# A nanobody interface on an S24 family peptidase

The target is an S24 family peptidase from Faecalibacterium prausnitzii, or possibly one domain of it. Its site combines hydrophobic strand residues, exposed backbone and acidic loop residues.

Target sequence: MDGMEPRYHSGQIVWVKRCEELECGDIGIFVYDDCGYLKKYDEHTPDKSQAELLTDSYGVVHNQPVLVSLNTKYSPILISPEQRFEVVGKVLN

Starting nanobody: QVQLVESGGGLVQPGGSLRLSCAASRSISSDYGWGWYRQAPGKERESVASHFPGLFTYYADSVKGRFTISRDNAKNTVYLQMNSLKPEDTAVYYCTTNDMYGGDPSWGQGTQVTVSS

Predicted starting complex, target first:
């Protein structure tokens, strides 16, 4: 069945699975810096200013989480490791 | 620019209840999310509760079952009902609202909650 998937809108019924990890391209619900978001999850290679903060104790540099709006008029949110970030769940529909 | 004003804080004994209010200076779209966060002295801010319109309400594990967020759209006001208060709940409480799809949040000035025997 081919169709155009609609944007998420107020009043829309959304099914959410509680989980702590998402794959790139998943639509998720997040709390970042004490604000709630409905966004697409993505990851980018961090720039030099962020790479040190994303390096673990074994010297491995991890990708930076990025929250991407489905509405292209909004800029992506690059997740700083210095701010509280929580994945609340994955949107299933 | 919307302004948010928190009220309802105060001194309460453990086991007591308080209801915090967050009044917006103007009508806010039903698409906007609302949240409460708190900051205790010497501690980092933490999210307490967030409302995701049309979806569900999130609560931090430390407050589940004790705190309830609600909204009165006619009054442009969001509430946080806090029951079974503990000394660990002592903090300044702030409300926020944002376009969940964009992300330019508005914050209030905070209201002090002190839980002490």
């Amino acid at each position: 069945m081919d169709g155009m998937e609609p944007r998420y809108h107020s009043g829309q019924i959304v099914w959410v699975k509680r989980c702590e990890e998402l794959e790139c391209g998943d639509i998720g619900i997040f709390v970042y810096d004490d604000c709630g978001y409905l966004k697409k999850y993505d990851e980018h290679t961090p720039d030099k200013s962020q790479a040190e903060l994303l390096t673990d104790s074994y010297g491995v540099v991890h990708n930076q989480p990025v929250l991407v709006s489905l509405n292209t008029k909004y800029s992506p949110i690059l997740i700083s490791p210095e701010q509280r970030f929580e994945v609340v769940g994955k949107v299933l529909n | 620019q919307v302004q948010l004003v928190e009220s309802g804080g105060g001194l309460v004994q453990p086991g007591g209840s308080l209801r915090l209010s967050c009044a917006a200076s103007r009508s806010i779209s039903s698409d906007y999310g609302w949240g409460w966060y708190r900051q205790a002295p010497g501690k980092e801010r933490e999210s307490v509760a967030s409302h995701f319109p049309g979806l569900f309400t999130y609560y931090a594990d430390s407050v589940k079952g004790r705190f309830t967020i609600s909204r009165d759209n006619a009054k442009n006001t969001v509430y946080l009902q806090m029951n079974s208060l503990k000394p660990e709940d002592t903090a300044v409480y702030y409300c926020t609202t944002n376009d969940m799809y964009g992300g330019d949040p508005s914050w209030g000035q905070g209201t002090q909650v002190t839980v002490s025997s």

Every structure and outcome here comes from computational prediction, with nothing measured in the lab. Numbering is sequential along each chain and follows no antibody scheme. All substitutions are in the binder, and each design is built on and compared with the incumbent, the best design so far.

## CDR3 and the neighbouring loops

The first design has asparagine in place of Asp31, arginine in place of Tyr101 and alanine in place of Gly102. Originally, Asp31 in CDR1 hydrogen-bonds to target Ser10. In CDR3, Tyr101 rests on target Leu38, and the backbone at 101 and 102 bonds to target Lys39, with 101 also reaching Ser69. In terms of predicted binding, the combination is a large step backward. No reliable placement emerges, and no single substitution can be blamed.

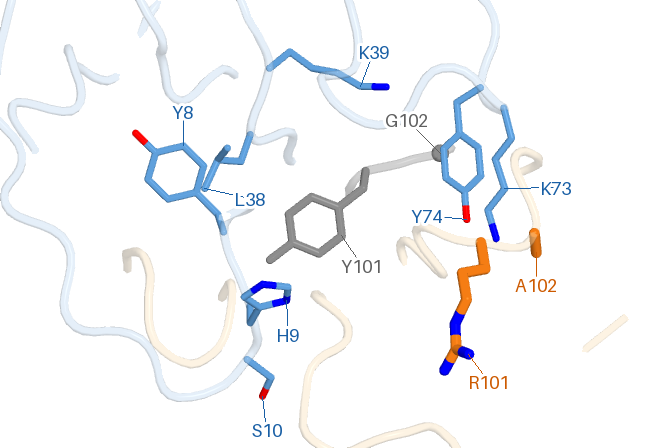
Arginine in place of Tyr101 and alanine in place of Gly102, overlaid on the earlier pose near target Leu38 and Lys39, with old side chains gray, new ones orange and target residues blue. In every panel, a dashed line is a polar contact in that particular model; the discussion ignores those that don't recur across predictions.

The next design has tyrosine in place of Gly54, histidine in place of Met100 and glutamine in place of Tyr101. Gly54 grazes target Gly11 and Gln12, Met100 skims the target strand from Gly36 to Lys39, and Tyr101 lies on that strand's Leu38. Carrying these, the nanobody is predicted to be a much weaker binder. Its position is uncertain, so contacts cannot explain the loss.

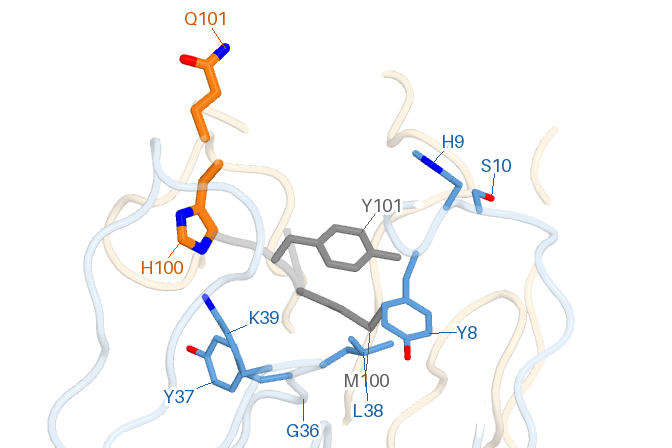
Glutamine in place of Tyr101 and histidine in place of Met100, overlaid on the earlier pose beside target Gly36 to Lys39.

Glutamine in place of Asp31 changes only the partner of target Ser10. According to the structural model, this decreases binding. The complex is poorly defined, but a longer, neutral side chain may suit that hydrogen bond less well.

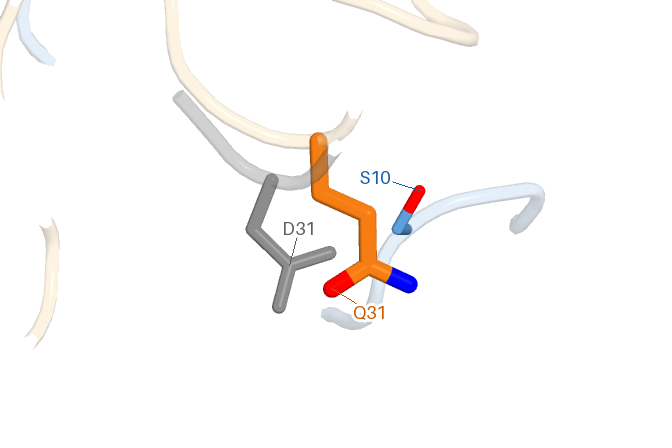
Glutamine in place of Asp31, overlaid on the earlier pose beside target Ser10.

Phenylalanine in place of Gly103 adds a ring where CDR3 brushes target Tyr37. For predicted binding, this is a major setback. The binder finds no dependable orientation, perhaps because the loop needs glycine's small size or backbone freedom.

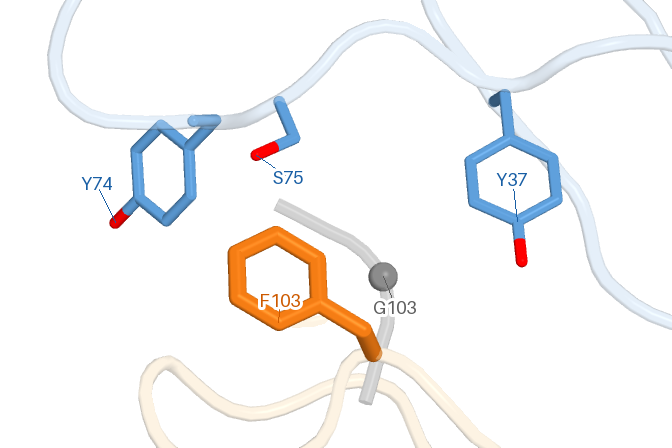
Phenylalanine in place of Gly103, overlaid on the earlier pose near target Tyr37 and Tyr74.

## The CDR2 edge and other loop contacts

One design combines alanine in place of Tyr58, phenylalanine in place of Met100 and threonine in place of Gly102. Tyr58 in CDR2 hydrogen-bonds to target Glu86 and lies against it and Val88. Met100 skims the target strand, where the Gly102 backbone bonds to Lys39. With these substitutions, the binder is expected to be weaker than the incumbent. Its placement is too uncertain to show why.

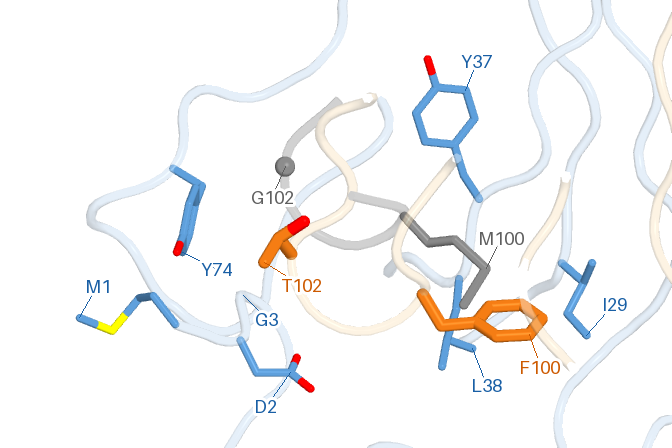
Phenylalanine in place of Met100 and threonine in place of Gly102, near target Tyr37, Leu38 and Tyr74.

Another has leucine in place of Ile28, glycine in place of Phe56 and valine in place of Tyr58. Ile28 has no consistent target contact, Phe56 covers target Val16, Ile29 and Val88, and Tyr58 meets target Glu86 and Val88. According to the model, the set decreases binding. No clear arrangement results, though stripping the ring from that hydrophobic patch is a plausible cost.

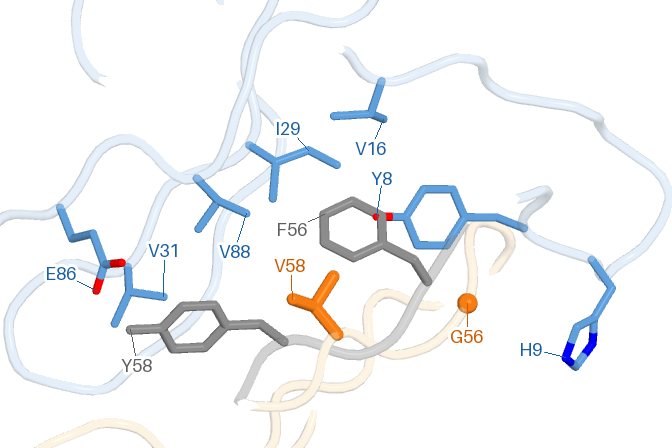
Valine in place of Tyr58 and glycine in place of Phe56, near target Val16, Ile29, Glu86 and Val88.

Glycine in place of Asp31 removes the side chain that bonds to target Ser10. In terms of predicted binding, this is a step backward. The geometry is unresolved, but together with the glutamine result it suggests that aspartate's short, charged side chain is useful here.

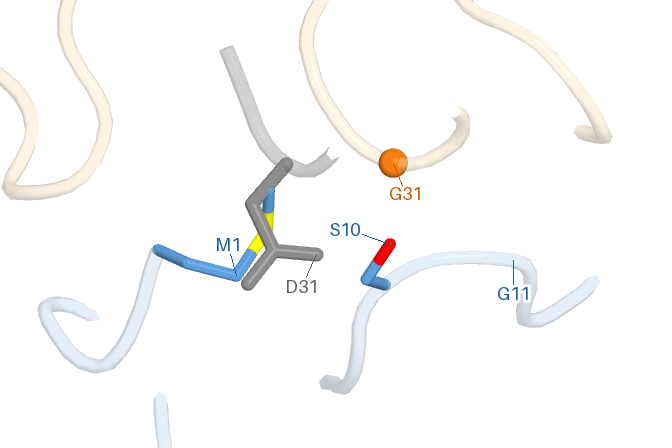
Glycine in place of Asp31, near target Met1, Ser10 and Gly11.

Valine in place of Tyr58 now comes alone, removing the ring and hydroxyl beside target Glu86 and Val88. Carrying it, the nanobody is predicted to be a far stronger binder, and it becomes the incumbent. Valine only grazes target Val88, so its contacts do not explain the gain; a compact residue may let the rest of the interface settle. The earlier loss with this valine therefore points to the accompanying substitutions at 28 or 56.

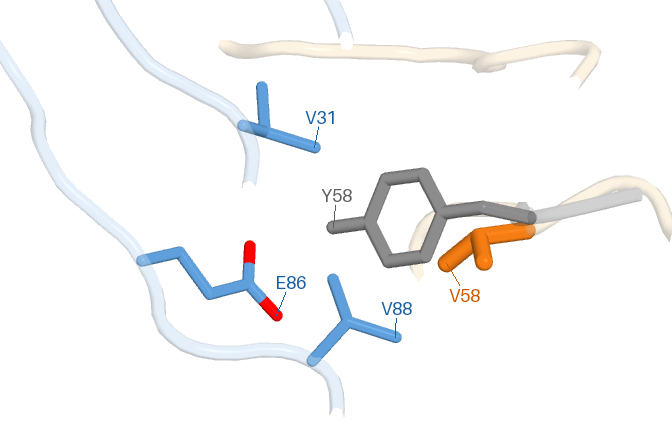
Valine in place of Tyr58, near target Val31, Glu86 and Val88.

## The CDR3 tip

With Val58 carried forward, arginine in place of Gly102 alters a residue whose backbone bonds to target Lys39. The model indicates decreased binding. Arginine leans on target Tyr74, but the backbone bond disappears, as does the contact of binder Tyr101 with target Gly3. A long side chain probably disturbs the loop's fit.

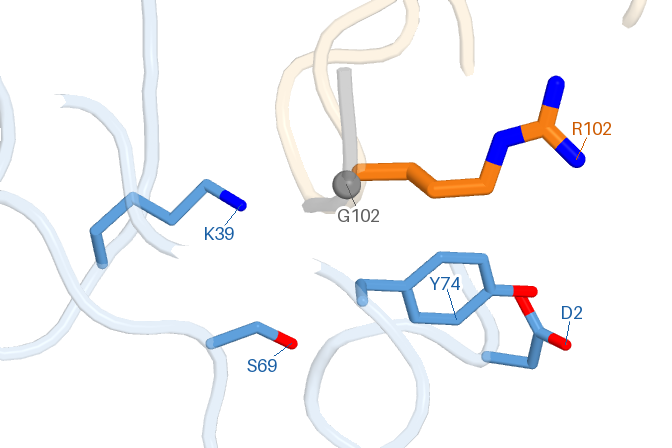
Arginine in place of Gly102, near target Lys39, Ser69 and Tyr74.

Arginine in place of Tyr101 replaces a ring that, in this incumbent, sits against target Gly3, Met4 and Leu38 while its backbone bonds to target Ser69. Predicted binding takes a step backward. Arginine keeps the backbone bond but turns to hydrogen-bond with target His9, and binder Trp107 loses its bond to the target Asp33 backbone. The new polar contact apparently does not repay the lost packing.

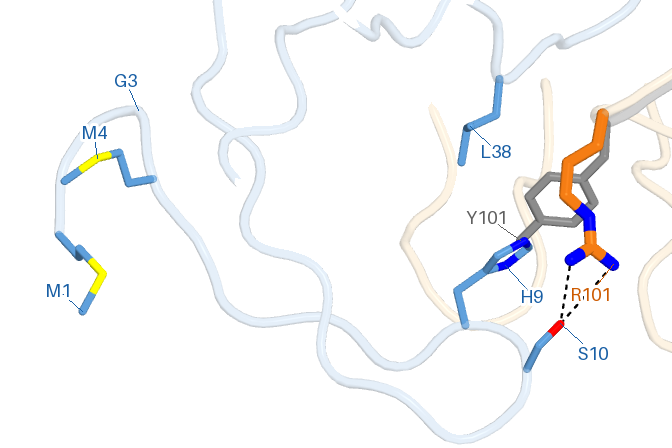
Arginine in place of Tyr101, near target Gly3, Met4, His9 and Leu38.

Serine in place of Tyr101 puts a small hydroxyl residue at the same ring site. The resulting binder is expected to be weaker than the incumbent. Serine touches target Met1, Gly3 and Met4 and bonds to the Gly3 backbone, while its own backbone bonds to target Lys39 and Ser69. In this setting, losing contact with target Leu38 may outweigh those additions.

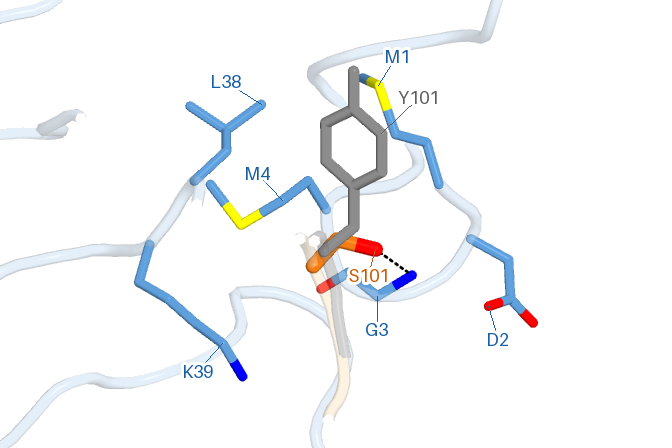
Serine in place of Tyr101, near target Met1, Gly3, Met4 and Leu38.

Glutamine in place of Tyr101 exchanges that ring for a flexible amide. According to the structural model, binding decreases sharply. Glutamine makes only glancing contacts, binder Gly102 loses its bond to target Lys39, and binder Trp107 loses its bond to target Asp33. Glutamine seems to offer neither tyrosine's packing nor serine's close hydrogen bonding.

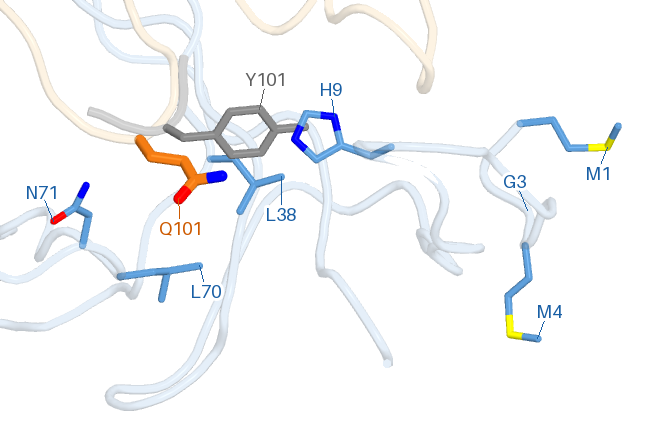
Glutamine in place of Tyr101, near target Gly3, Met4, Leu38 and Asn71.

## The hydrophobic patch and its surroundings

Valine in place of Phe56 shrinks the side chain covering target Val16, Ile29 and Val88. In terms of modelled binding, this is a step backward. Valine reaches only Ile29, and thinner coverage is a likely cost. Farther away, binder Arg45 loses its salt bridge to target Asp33, and binder Thr96 lets go of target Asp34 and Cys35.

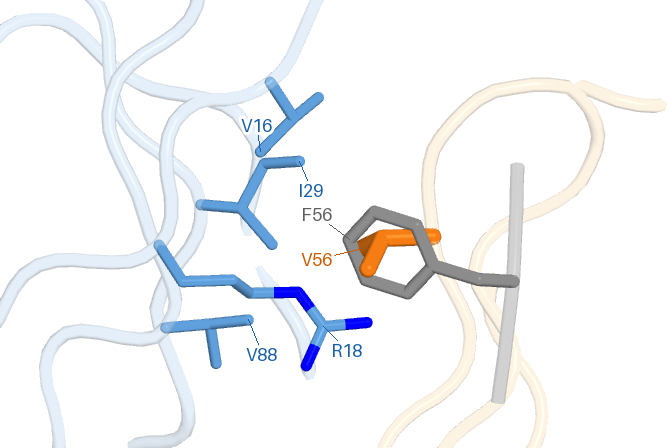
Valine in place of Phe56, near target Val16, Ile29 and Val88.

The next design combines arginine in place of Gly33, isoleucine in place of Leu55 and valine in place of Phe56. Gly33 in CDR1 has no lasting contact, Leu55 touches target Val14, and Phe56 covers the patch. Carrying all three, the binder is predicted to be stronger, and it becomes the incumbent. Arg33 bonds to the target Asp34 backbone and lies along Cys35 and Gly36. Ile55 spans target Met1, Val14 and Ile29, Val56 makes only faint contact, and binder Ser30 gains a bond to target Ser10. Since Val56 alone is unfavorable, the gain probably involves Arg33, Ile55 or both.

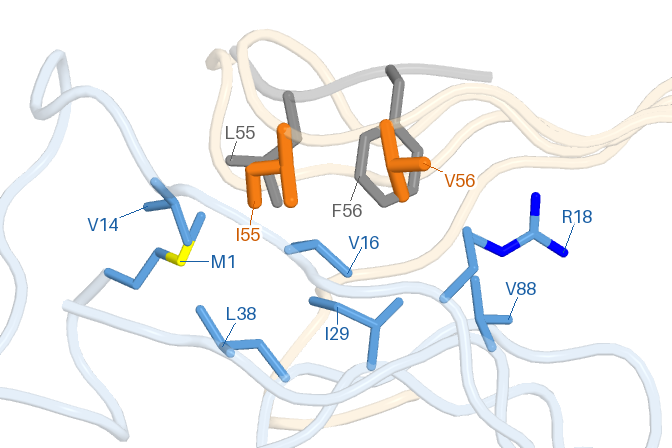
Isoleucine in place of Leu55 and valine in place of Phe56, near target Met1, Val14, Ile29 and Val88.

Onto that incumbent go tryptophan in place of Val58, tyrosine in place of Asp99 and leucine in place of Met100. Val58 now touches target Arg18, and Asp99 brushes target Gly36, Tyr37 and Tyr74. Met100 lies on target Tyr37 and Leu38, pairing backbones with the latter. The model leaves binding essentially unaffected, so the incumbent stays. Trp58 meets target Glu86 and Val88, and Tyr99 bonds to target Asp2 and touches Tyr74. Leu100 keeps only target Tyr37, and binder Ser30 loses its bond, so gains and losses may cancel.

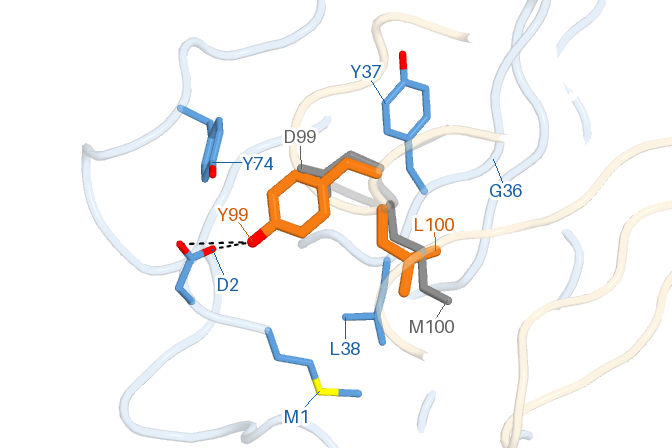
Leucine in place of Met100 and tyrosine in place of Asp99, near target Asp2, Tyr37, Leu38 and Tyr74.

Another design has valine in place of Gly54, tyrosine in place of Ile55 and tyrosine in place of Asn98. Gly54 grazes target Ile13 and Val14, and Ile55 spans target Met1, Val14 and Ile29. Asn98 touches target Cys35 and bonds to the Gly36 backbone. Predicted binding takes a large step backward. No trustworthy complex emerges; each substitution adds bulk, so crowding is possible at any of them.

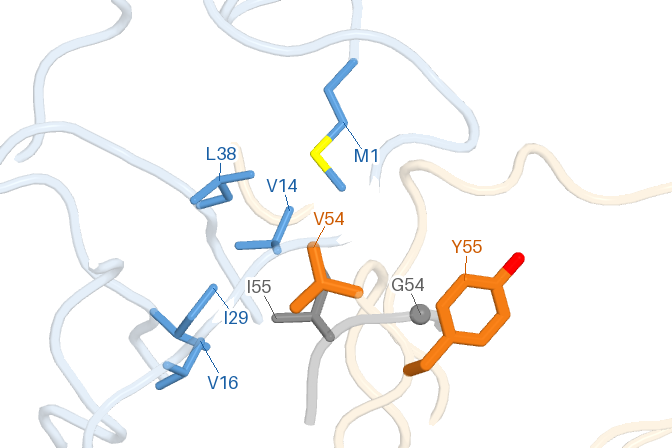
Tyrosine in place of Ile55 and valine in place of Gly54, overlaid on the earlier pose near target Met1, Val14 and Ile29.

## Contacts with the target backbone

Asparagine in place of Arg33 shortens the side chain that bonds to the target Asp34 backbone and runs along Cys35 and Gly36. With it, the binder is expected to be far weaker. Asparagine touches only target Gly36, bonding to its backbone. Arginine's reach, and perhaps its charge near an acidic loop, seems important.

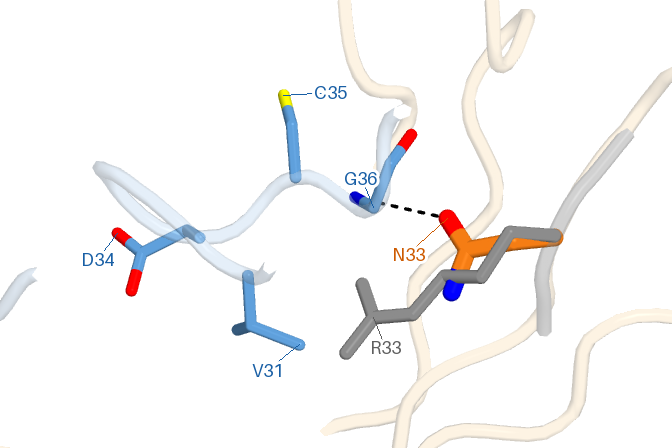
Asparagine in place of Arg33, near target Asp34, Cys35 and Gly36.

Serine in place of Tyr101 recurs on the present incumbent, where the ring touches target Met1, Gly3 and Tyr74 and the backbone bonds to target Lys39. According to the structural model, it increases binding, and this design becomes the incumbent. Serine keeps the Lys39 and Tyr74 contacts and bonds to the target backbone at Met1 and Gly3. Binder Asp31 gains a bond to target Ser10, and binder Gly54 pairs backbones with target Val14. The contrast with the earlier serine design may arise because the ring has already left target Met4 and Leu38, making it cheaper to remove.

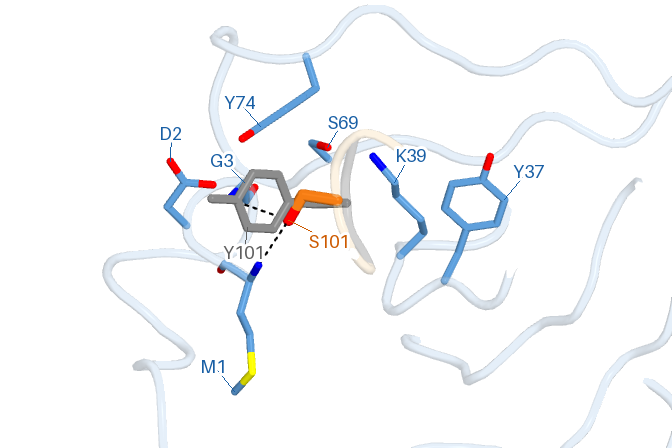
Serine in place of Tyr101, near target Met1, Gly3, Lys39 and Tyr74.

## The whole interface

The best design overall has arginine in place of Gly33, isoleucine in place of Leu55, valine in place of Phe56, valine in place of Tyr58 and serine in place of Tyr101. It is predicted to bind far better than the start, through a confidently modelled interface.

Final sequence: QVQLVESGGGLVQPGGSLRLSCAASRSISSDYRWGWYRQAPGKERESVASHFPGIVTVYADSVKGRFTISRDNAKNTVYLQMNSLKPEDTAVYYCTTNDMSGGDPSWGQGTQVTVSS

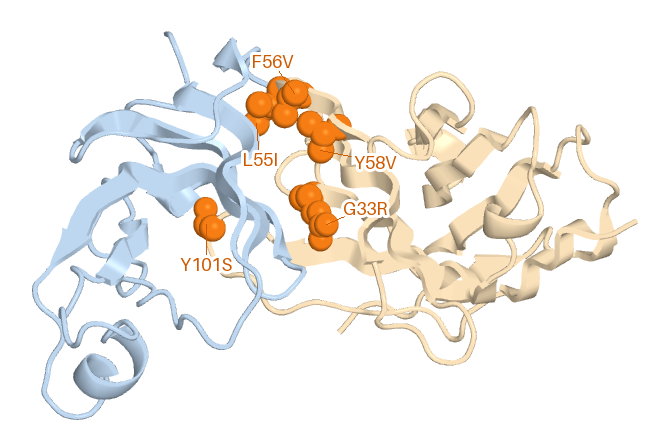
The final complex, with the target pale blue, the binder pale orange and side chains that differ from the start shown as orange spheres.

The predictions favor a binder that hydrogen-bonds to the target backbone from Asp34 to Lys39. It does so through a long arginine at 33, an asparagine at 98 and its own backbone at 100 and 101. The binder's framework residues Tyr37, Arg45 and Trp107 surround target Asp34, with Arg45 supplying a salt bridge.

They also favor hydrophobic cover for target Val14 and Ile29, supplied by binder Phe52 and Ile55, and aspartate at 31 facing target Ser10. Valine is preferred to tyrosine at 58, although tryptophan is tolerated in one combination. Position 101 depends on its surroundings: tyrosine is preferred where it reaches target Met4 and Leu38, and serine once Arg33, Ile55 and Val56 are present.

The predictions argue against bulky replacements for Gly102 and Gly103, arginine or glutamine at 101, glycine or glutamine at 31, asparagine in place of Arg33, and valine in place of Phe56 without accompanying substitutions.